Student: The target is large ribosomal subunit protein uL24 from Buchnera aphidicola subsp. Baizongia pistaciae: MAAKIKKNDQVIVLIGKDKGKIGIVRKVIAKSKVIVEGVNIVKKHTKPSPSQNKKGGIVEQESSINISNIAILNPTTKKSDRIGFRVKNGKKVRFFKSNNTICN

The starting antibody Fv, numbered sequentially along its heavy (H:) and light (L:) chains, is: VH: QVQLVQSGAEVKKPGASVKVSCKGSGYTGAFVYIHWVRQAPGQRLEWIGEISVHYGVTKYNQKFKGRVTLTVDISASTAYMELSSLRSEDTAVYYCARAFYKGLGLIPLEIWGQGTLVTVSS VL: DVVMTQSPLSLPVTPGEPASISCRSSQSLLDSDGINYLNWYLQKPGQSPQLLIYGASNRYSGVPDRFSGSGSGTDFTLKISRVEAEDVGVYYCMQSLGDPYTFGQGTKVEIK

Co-folded model of the target and the binder:
């Protein structure tokens, strides 16, 4: 099951060319894709635009990856983990499954 | 070049508190931790605890739980260790050290501050 | 707590000759991820500790290749293939698997 990953979570890439890379989730795109800082870097050709003072060229930027290809990192154990939910003070909260600590 | 610069030496009386600062570049980015370690004269190194910079999550050596508080001020790039109820056996050099992830894993205590001598005497 | 035991505690050496320091832990430091959470530090006189080896065998950036680490589980070794004068100081092993992290007693390396 895709974890309930949020912006600013620290994650590790589990598979693919970036396996083992660690980064901060910059954006969640729908429920299935994320942009992770420093992960899935692609080259994009940009067009010159004199009206916008743009010279054009090749830039690198993060492209989205499937959320099933990442796991949250537990800051206490420093290992990949899974997220569960529980009710605390009438509110649903995330917790790290490996050690039952709250994941904010 | 990353450096950690600690506050200066302290002389305290038993029962007082001390707060040591650790300032440096590189407190930003993924998975940075600041650890605290002390060394009493002629003794081995002793781990006090750690704080994750991003989450503020702490882990303490139970020997010091209840007397130590670790904090980080990210905007000031400064970590702090406060030790209360000082005893003469707390006389030691206190170090901060950075751990961070490089690709496939954590590199623990890779960059150390210069140390802060805390002397507890009546 | 995981007890770390170093041997020898004092190691007088002749420059140009090899040196070897043993570290034994009371519990295995090999975790389910296949990593040995054993690290080696050198504290030169009047200085902060500096990292030499992490993960039992990985040389930290800038550390001369005369330093090497080996071992797994509970028994670990630091070797210096040819000791130099600047290698004097106290060597510590440290485990980063258990809570709390713990250090060995130290091995004082000095020129005889």
């Amino acid at each position: 099951m895709a974890a309930k990953i949020k912006k600013n979570d620290q994650v590790i890439v589990l598979i693919g060319k970036d396996k083992g890379k660690i980064g901060i989730v910059r954006k969640v795109i729908a429920k299935s894709k994320v942009i992770v800082e420093g992960v899935n870097i692609v080259k994009k050709h940009t067009k010159p635009s004199p009206s916008q003072n743009k010279k054009g060229g090749i830039v690198e930027q993060e492209s989205s990856i499937n959320i099933s290809n990442i796991a949250i990192l537990n800051p206490t154990t420093k290992k990949s983990d899974r997220i569960g939910f529980r009710v605390k003070n009438g509110k649903k909260v995330r917790f790290f499954k490996s050690n039952n600590t709250i994941c904010n | 070049q990353v450096q950690l610069v600690q506050s200066g030496a302290e002389v305290k009386k038993p029962g007082a508190s001390v707060k040591v600062s650790c300032k440096g570049s590189g407190y930003t980015g993924a998975f940075v931790y600041i650890h605290w370690v002390r060394q009493a004269p002629g003794q081995r190194l002793e781990w006090i605890g750690e704080i994750s910079v991003h989450y503020g999550v702490t882990k303490y050596n139970q020997k010091f739980k209840g007397r130590v508080t670790l904090t980080v001020d990210i905007s000031a790039s400064t970590a702090y260790m406060e030790l209360s109820s000082l005893r003469s056996e707390d006389t030691a050099v206190y170090y901060c050290a950075r751990a961070f992830y490089k690709g496939l894993g954590l590199i623990p205590l890779e960059i150390w501050g210069q140390g802060t001598l805390v002397t507890v005497s009546s | 707590d995981v007890v770390m035991t170093q041997s020898p505690l004092s190691l007088p050496v002749t420059p140009g000759e090899p040196a070897s320091i043993s570290c034994r832990s009371s519990q295995s430091l090999l975790d389910s991820d296949g990593i040995n959470y054993l690290n080696w530090y050198l504290q030169k006189p009047g200085q902060s500790p500096q990292l030499l080896i992490y993960g039992a065998s990985n040389r930290y950036s800038g550390v001369p290749d005369r330093f090497s680490g080996s071992g797994s589980g509970t028994d670990f070794t630091l070797k210096i293939s040819r000791v130099e004068a600047e290698d004097v100081g106290v060597y510590y092993c440290m485990q980063s698997l258990g809570d709390p992290y713990t250090f060995g007693q130290g091995t004082k390396v000095e020129i005889k």

Tutor: Every structure and outcome here is a computed prediction, with nothing measured in a lab.

Student: H:Leu106 rests against target Lys78. How does H:p.Leu106Ile alter the interaction?

Tutor: It leaves the predicted interaction about the same, so the starting design remains our reference, the best so far. Isoleucine also lies against Lys78, probably because it is similarly sized and hydrophobic.

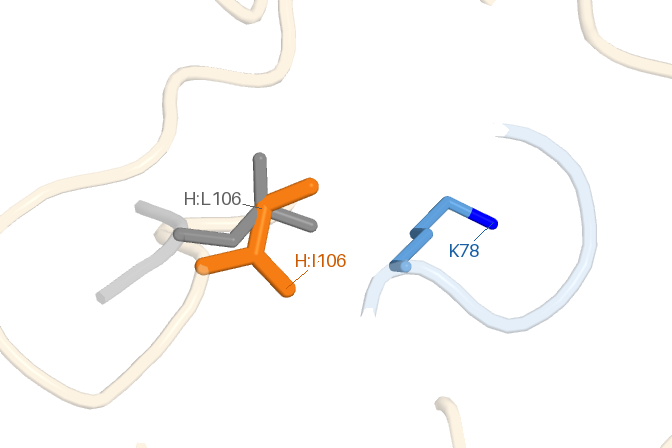
H:p.Leu106Ile beside target Lys78, with the old side chain gray, the new one orange and the target blue. In every panel, a dashed line is a polar contact in that particular model; the description keeps to bonds found in a majority of the models.

Student: H:Phe31 contacts target Gln10, Ile22 and Leu73, while H:Leu104 grazes Lys19 and Gly20. Does H:p.Phe31His with H:p.Leu104Phe outperform the reference?

Tutor: Yes, it is predicted to, and becomes the reference. Histidine hydrogen-bonds to the target's Asn8 backbone and contacts Asp9, Gln10 and Ile24, while phenylalanine covers Gly20 and Lys21. A polar ring may suit the former patch and a flat one the latter, but neither replacement can be credited alone.

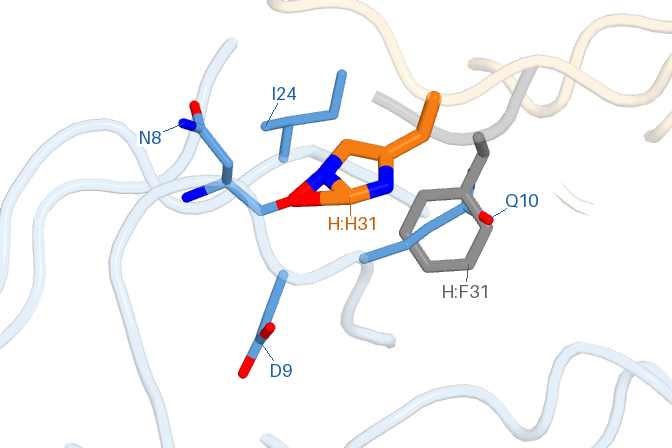
H:p.Phe31His with target Asn8, Asp9, Gln10 and Ile24, the old binder overlaid on the new pose.

Student: H:Ser52 brushes target Pro75, and L:Ile35 has no stable contact. Would binding be better or worse after H:p.Ser52Ala and L:p.Ile35Lys?

Tutor: Better, by prediction, and both carry forward. Neither position gains a contact, though H:Leu106 replaces H:Tyr101 against target Lys78. The contacts offer no clear explanation.

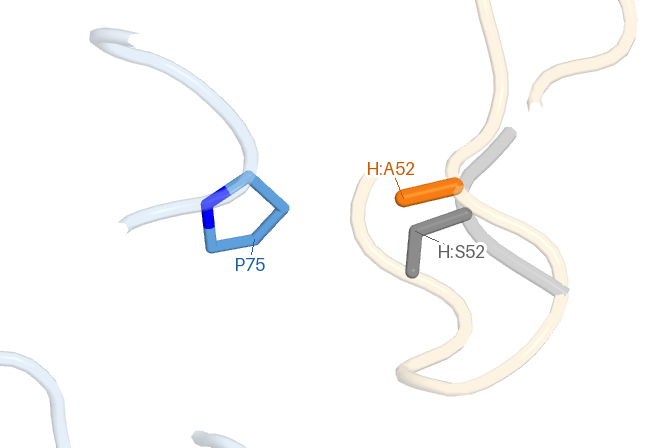
H:p.Ser52Ala beside target Pro75.

Student: L:Ser96 makes no lasting contact with the target. Does L:p.Ser96Asp hurt binding?

Tutor: No, predicted binding is essentially unchanged, and the reference stays. The aspartate finds no target partner either, which may be why its charge matters little.

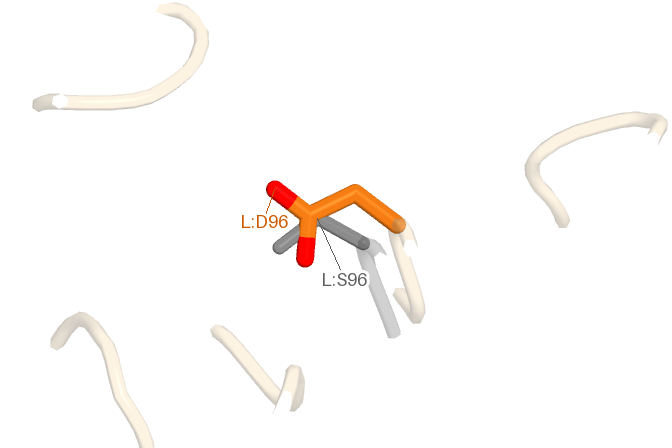
L:p.Ser96Asp, with no target residue close enough to draw.

Student: H:Glu50 forms a salt bridge with target Lys78, which L:Tyr101 grazes. H:Tyr55 hydrogen-bonds to the target's Gln10 backbone and lies against Pro75, Phe96 and Cys103. Is binding preserved with H:p.Glu50Asp, H:p.Tyr55Gln and L:p.Tyr101Gln?

Tutor: No, predicted binding is greatly reduced, and no reliable pose emerges. Shorter aspartate might not reach the lysine, and glutamine lacks tyrosine's broad ring, but these possible causes cannot be separated.

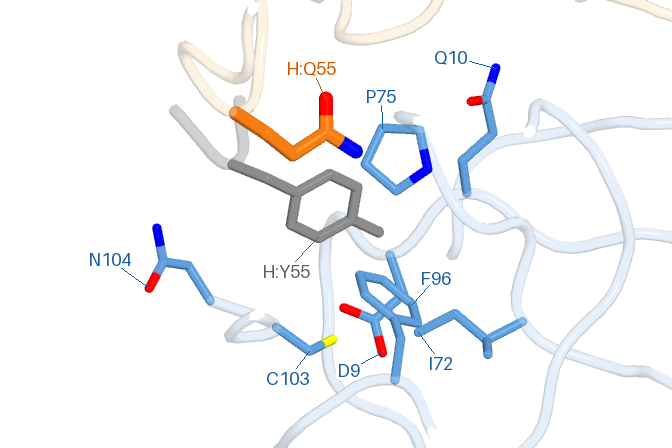
H:p.Tyr55Gln with target residues including Gln10, Pro75, Phe96 and Cys103.

Student: H:His31 bonds to the target's Asn8 backbone. H:Tyr33 bonds to its Pro75 backbone and touches Lys78. Does the mutant with H:p.His31Gly and H:p.Tyr33Phe outperform the reference?

Tutor: No, it is predicted to underperform. Glycine only skims target Gln10 and Ile24, while phenylalanine keeps touching Pro75 and Lys78 but lacks the hydrogen-bonding hydroxyl. Either loss could be responsible.

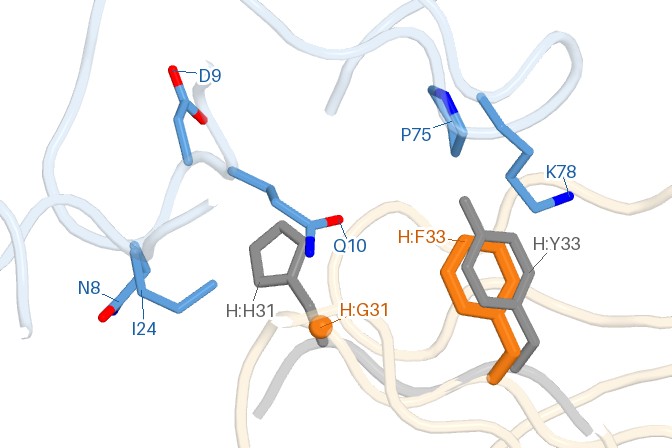
H:p.Tyr33Phe and H:p.His31Gly with target Asn8, Asp9, Gln10, Ile24, Pro75 and Lys78.

Student: H:Tyr55 bonds to the target's Gln10 backbone, and H:Leu106 meets its Lys78. Would binding be better or worse after H:p.Tyr55Phe and H:p.Leu106Asp?

Tutor: Far worse, the prediction suggests, with a pose too uncertain to read. Removing the hydroxyl rules out that hydrogen bond, and aspartate may be costly to bury where leucine sits, even near a lysine. The blame cannot be assigned to just one.

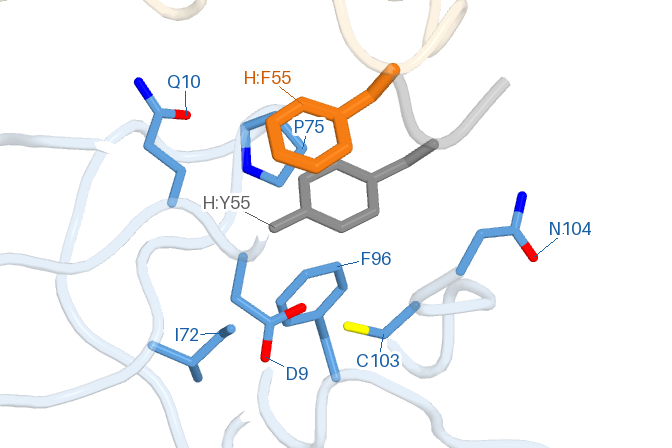
H:p.Tyr55Phe with target residues including Gln10, Pro75, Phe96 and Cys103.

Student: H:His31 engages target Asn8, Asp9, Gln10 and Ile24, and H:Phe104 covers Gly20 and Lys21. Does reverting them, H:p.His31Phe and H:p.Phe104Leu, hurt binding?

Tutor: Yes, it hurts predicted binding. H:Phe31 lies against target Gln10, Ile22, Leu73 and Pro75 without the Asn8 bond, and leucine keeps only Gly20. H:Tyr55 also loses its Gln10 bond and its contacts with target Phe96 and Cys103, so the reference pair may help seat that tyrosine.

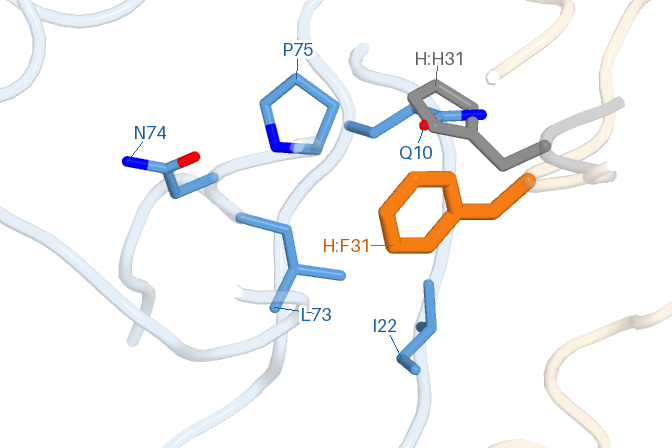
H:p.His31Phe, overlaid on the new pose, with target Gln10, Ile22, Leu73, Asn74 and Pro75.

Student: H:Gly29 skims target Ile24 and Arg26, H:Ala99 has no stable contact, and L:Tyr101 grazes target Lys78. Is binding preserved with H:p.Gly29Phe, H:p.Ala99Ser and L:p.Tyr101Val?

Tutor: Preserved and improved in the prediction, making this the reference. None of the new residues steadily touches the target, but H:His54 gains a hydrogen bond to target Asp9. The effect may be indirect, perhaps through loop shape.

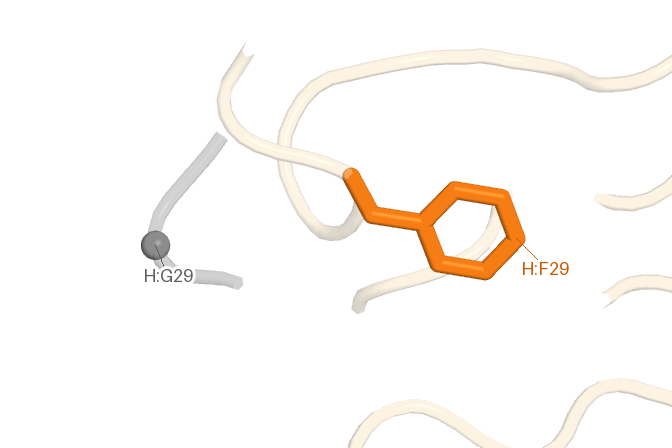
H:p.Gly29Phe, overlaid on the new pose, with no target residue close enough to draw.

Student: H:Phe100 has no regular target partner. How does H:p.Phe100Ala alter the interaction?

Tutor: Its predicted strength is about the same, and the reference stays. Alanine has no partner either, but the pose shifts: H:His31 gains a hydrogen bond to target Gln10, while H:His54 loses its bond to Asp9. Gains and losses may cancel.

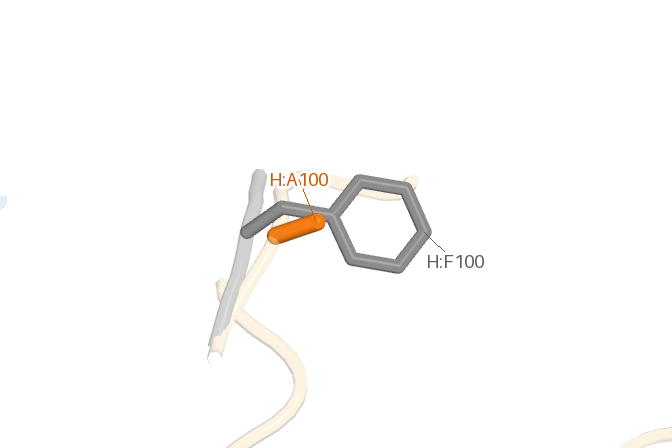
H:p.Phe100Ala, overlaid on the new pose, with no target residue in drawing range.

Student: H:Tyr55 spans target Gln10, Pro75, Phe96 and Cys103, and H:Phe104 covers Gly20 and Lys21. Does H:p.Tyr55Thr with H:p.Phe104Gln outperform the reference?

Tutor: No, it is predicted to underperform by a wide margin. Threonine retains only target Pro75, and glutamine only Gly20. These smaller polar side chains probably cannot cover the surface that the rings do.

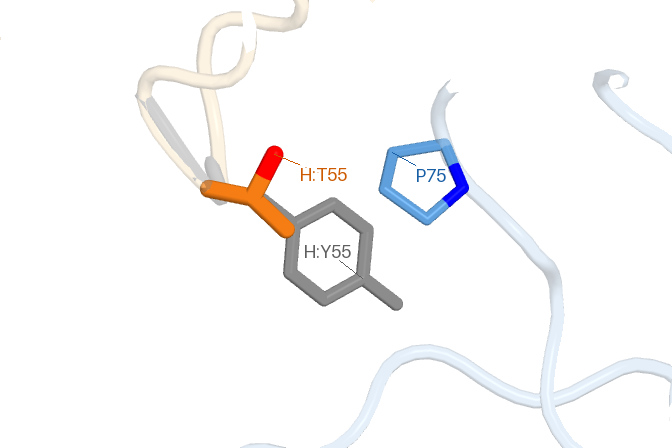
H:p.Tyr55Thr, overlaid on the new pose, beside target Pro75.

Student: L:Asp99 lacks a steady target contact. Would binding be better or worse after L:p.Asp99Ser?

Tutor: Neither, it is expected to be similar, so the reference stands. Serine is likewise unengaged. H:Tyr33 loses its bond to the target's Pro75 backbone, suggesting that bond is dispensable here.

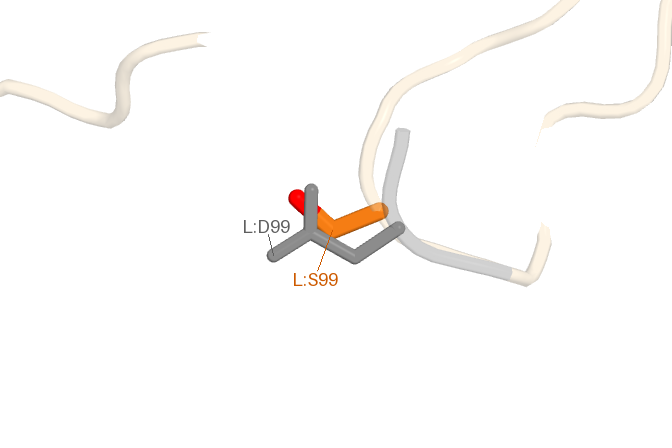
L:p.Asp99Ser, with no target residue close enough to draw.

Student: H:Ala52 brushes target Pro75, H:Tyr101 contacts Gln10, Ile22 and Leu73, and L:Asp31 forms a salt bridge with target Lys79. Do H:p.Ala52Ile, H:p.Tyr101Leu and L:p.Asp31Gln together hurt binding?

Tutor: Yes, they greatly hurt predicted binding. Isoleucine presses against target Pro75, and leucine contacts Ile22, Leu73 and Lys78 while its backbone bonds to Gln10. However, the salt bridge disappears, as do the bonds from H:His54 to target Asn8 and Asp9. Lost charge pairing, crowding at H:52 or the missing ring could each contribute.

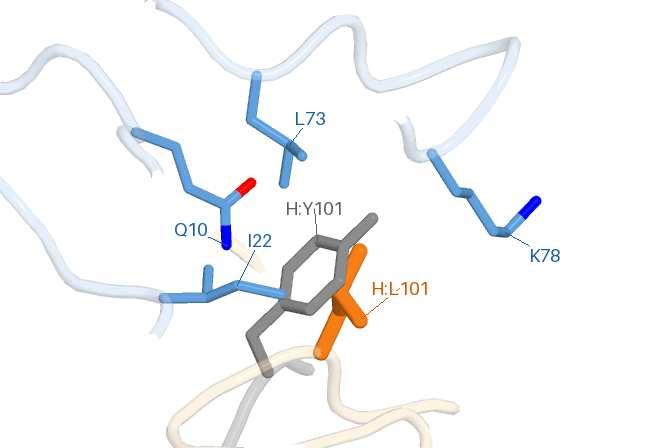
H:p.Tyr101Leu with target Gln10, Ile22, Leu73 and Lys78.

Student: H:Glu110 makes no lasting target contact. Is binding preserved in the H:p.Glu110Asp mutant?

Tutor: Preserved and slightly improved, by prediction, so it becomes the reference. Aspartate also stays off the target, but H:His31 gains a hydrogen bond to target Asn8 and, through its own backbone, to Gln10. The shorter side chain may subtly adjust the loops.

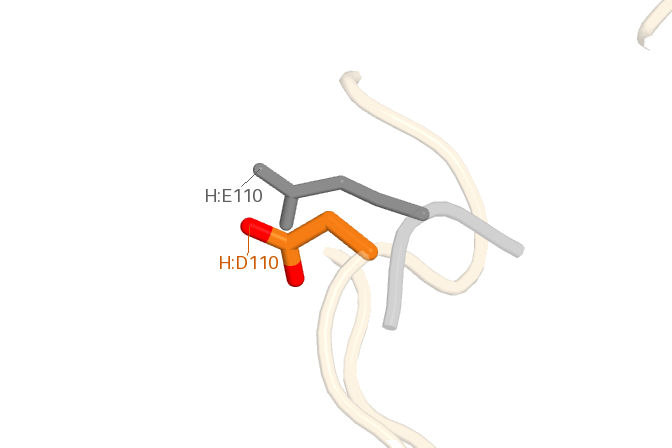
H:p.Glu110Asp, with no target residue in drawing range.

Student: H:Ser99, H:Phe100 and H:Lys102 all lack stable target contacts. How do H:p.Ser99Ala, H:p.Phe100Gly and H:p.Lys102Glu together alter the interaction?

Tutor: The predicted interaction is diminished. These positions remain unengaged, but the pose moves, and H:His31 loses its bonds to target Asn8 and Gln10 and its contact with Ile24. Added flexibility or the reversed charge might unsettle the mutated loop.

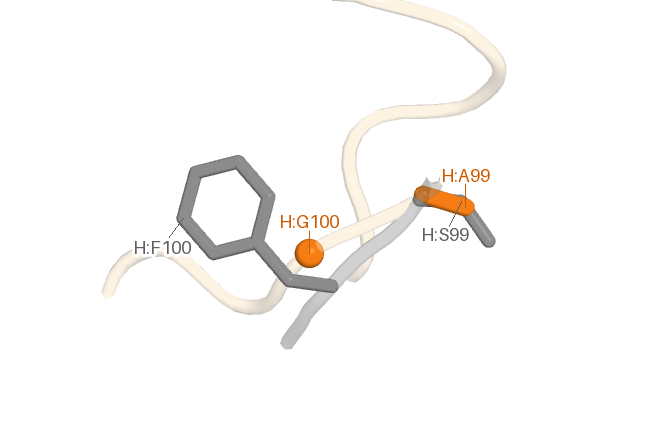
H:p.Ser99Ala and H:p.Phe100Gly, overlaid on the new pose, with no target residue close enough to draw.

Student: H:His31 bonds to target Asn8 and Gln10. H:Tyr55 bonds to the target's Gln10 backbone amid Asp9, Ile72, Pro75, Phe96 and Cys103. H:Gly103 pairs backbone to backbone with target Ile22. Does the mutant with H:p.His31Asn, H:p.Tyr55Glu and H:p.Gly103Leu outperform the reference?

Tutor: No, it underperforms in the prediction. In a shifted pose, asparagine merely grazes the target, glutamate bonds to Gln10 but packs only against Pro75, and leucine meets Gly20 without the Ile22 bond. Reduced packing and lost hydrogen bonds are plausible causes.

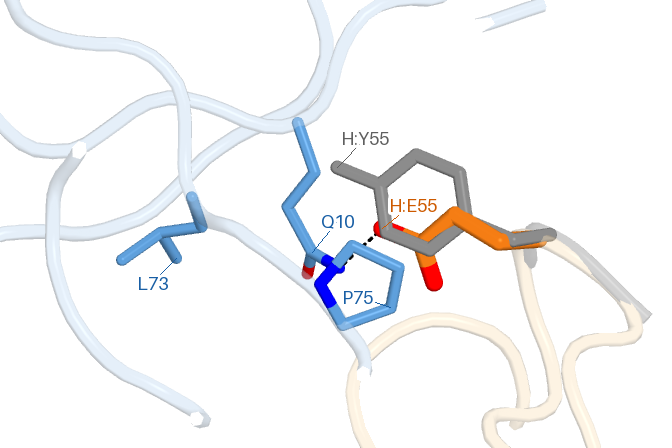
H:p.Tyr55Glu, overlaid on the new pose, with target Gln10, Leu73 and Pro75.

Student: Which design is best overall?

Tutor: The one combining H:p.Gly29Phe, H:p.Phe31His, H:p.Ser52Ala, H:p.Ala99Ser, H:p.Leu104Phe, H:p.Glu110Asp, L:p.Ile35Lys and L:p.Tyr101Val. It has a confidently modelled interface and is predicted to bind far better than the start: VH: QVQLVQSGAEVKKPGASVKVSCKGSGYTFAHVYIHWVRQAPGQRLEWIGEIAVHYGVTKYNQKFKGRVTLTVDISASTAYMELSSLRSEDTAVYYCARSFYKGFGLIPLDIWGQGTLVTVSS VL: DVVMTQSPLSLPVTPGEPASISCRSSQSLLDSDGKNYLNWYLQKPGQSPQLLIYGASNRYSGVPDRFSGSGSGTDFTLKISRVEAEDVGVYYCMQSLGDPVTFGQGTKVEIK

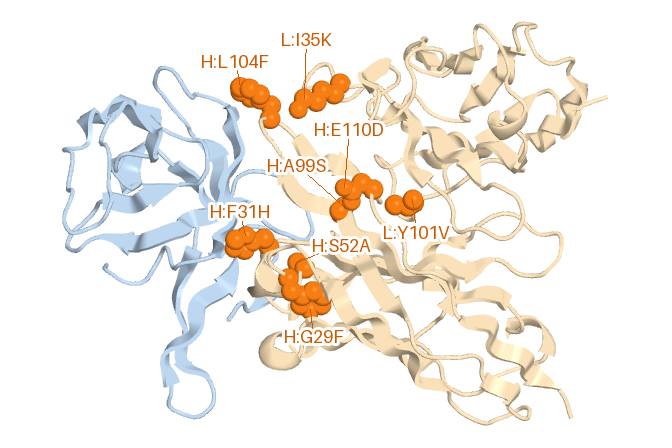
The whole final complex, target pale blue and binder pale orange, with side chains that differ from the start as orange spheres.

Student: What does this target want from a binder?

Tutor: The predictions favor tyrosine at H:55, with its ring against target Pro75, Phe96 and Cys103 and a hydrogen bond to the Gln10 backbone. They also favor histidine at H:31, bonding to target Asn8, together with phenylalanine at H:104 over Gly20 and Lys21.

The favored interface keeps acids at H:50 and L:31, facing target Lys78 and Lys79 respectively. H:Tyr33 supplies a ring against target Pro75, and H:Tyr101 another against Ile22 and Leu73. H:His54 bonds to target Asp9, while H:52 and H:103 stay small beside Pro75 and Ile22.

The predictions argue against replacing H:Tyr55, shrinking the contacting rings or disturbing the salt bridges, although every such mutant carries several replacements. Combining added flexibility with charge reversal in the H:99 to H:102 stretch also looks risky, since even residues off the interface can move predicted binding either way.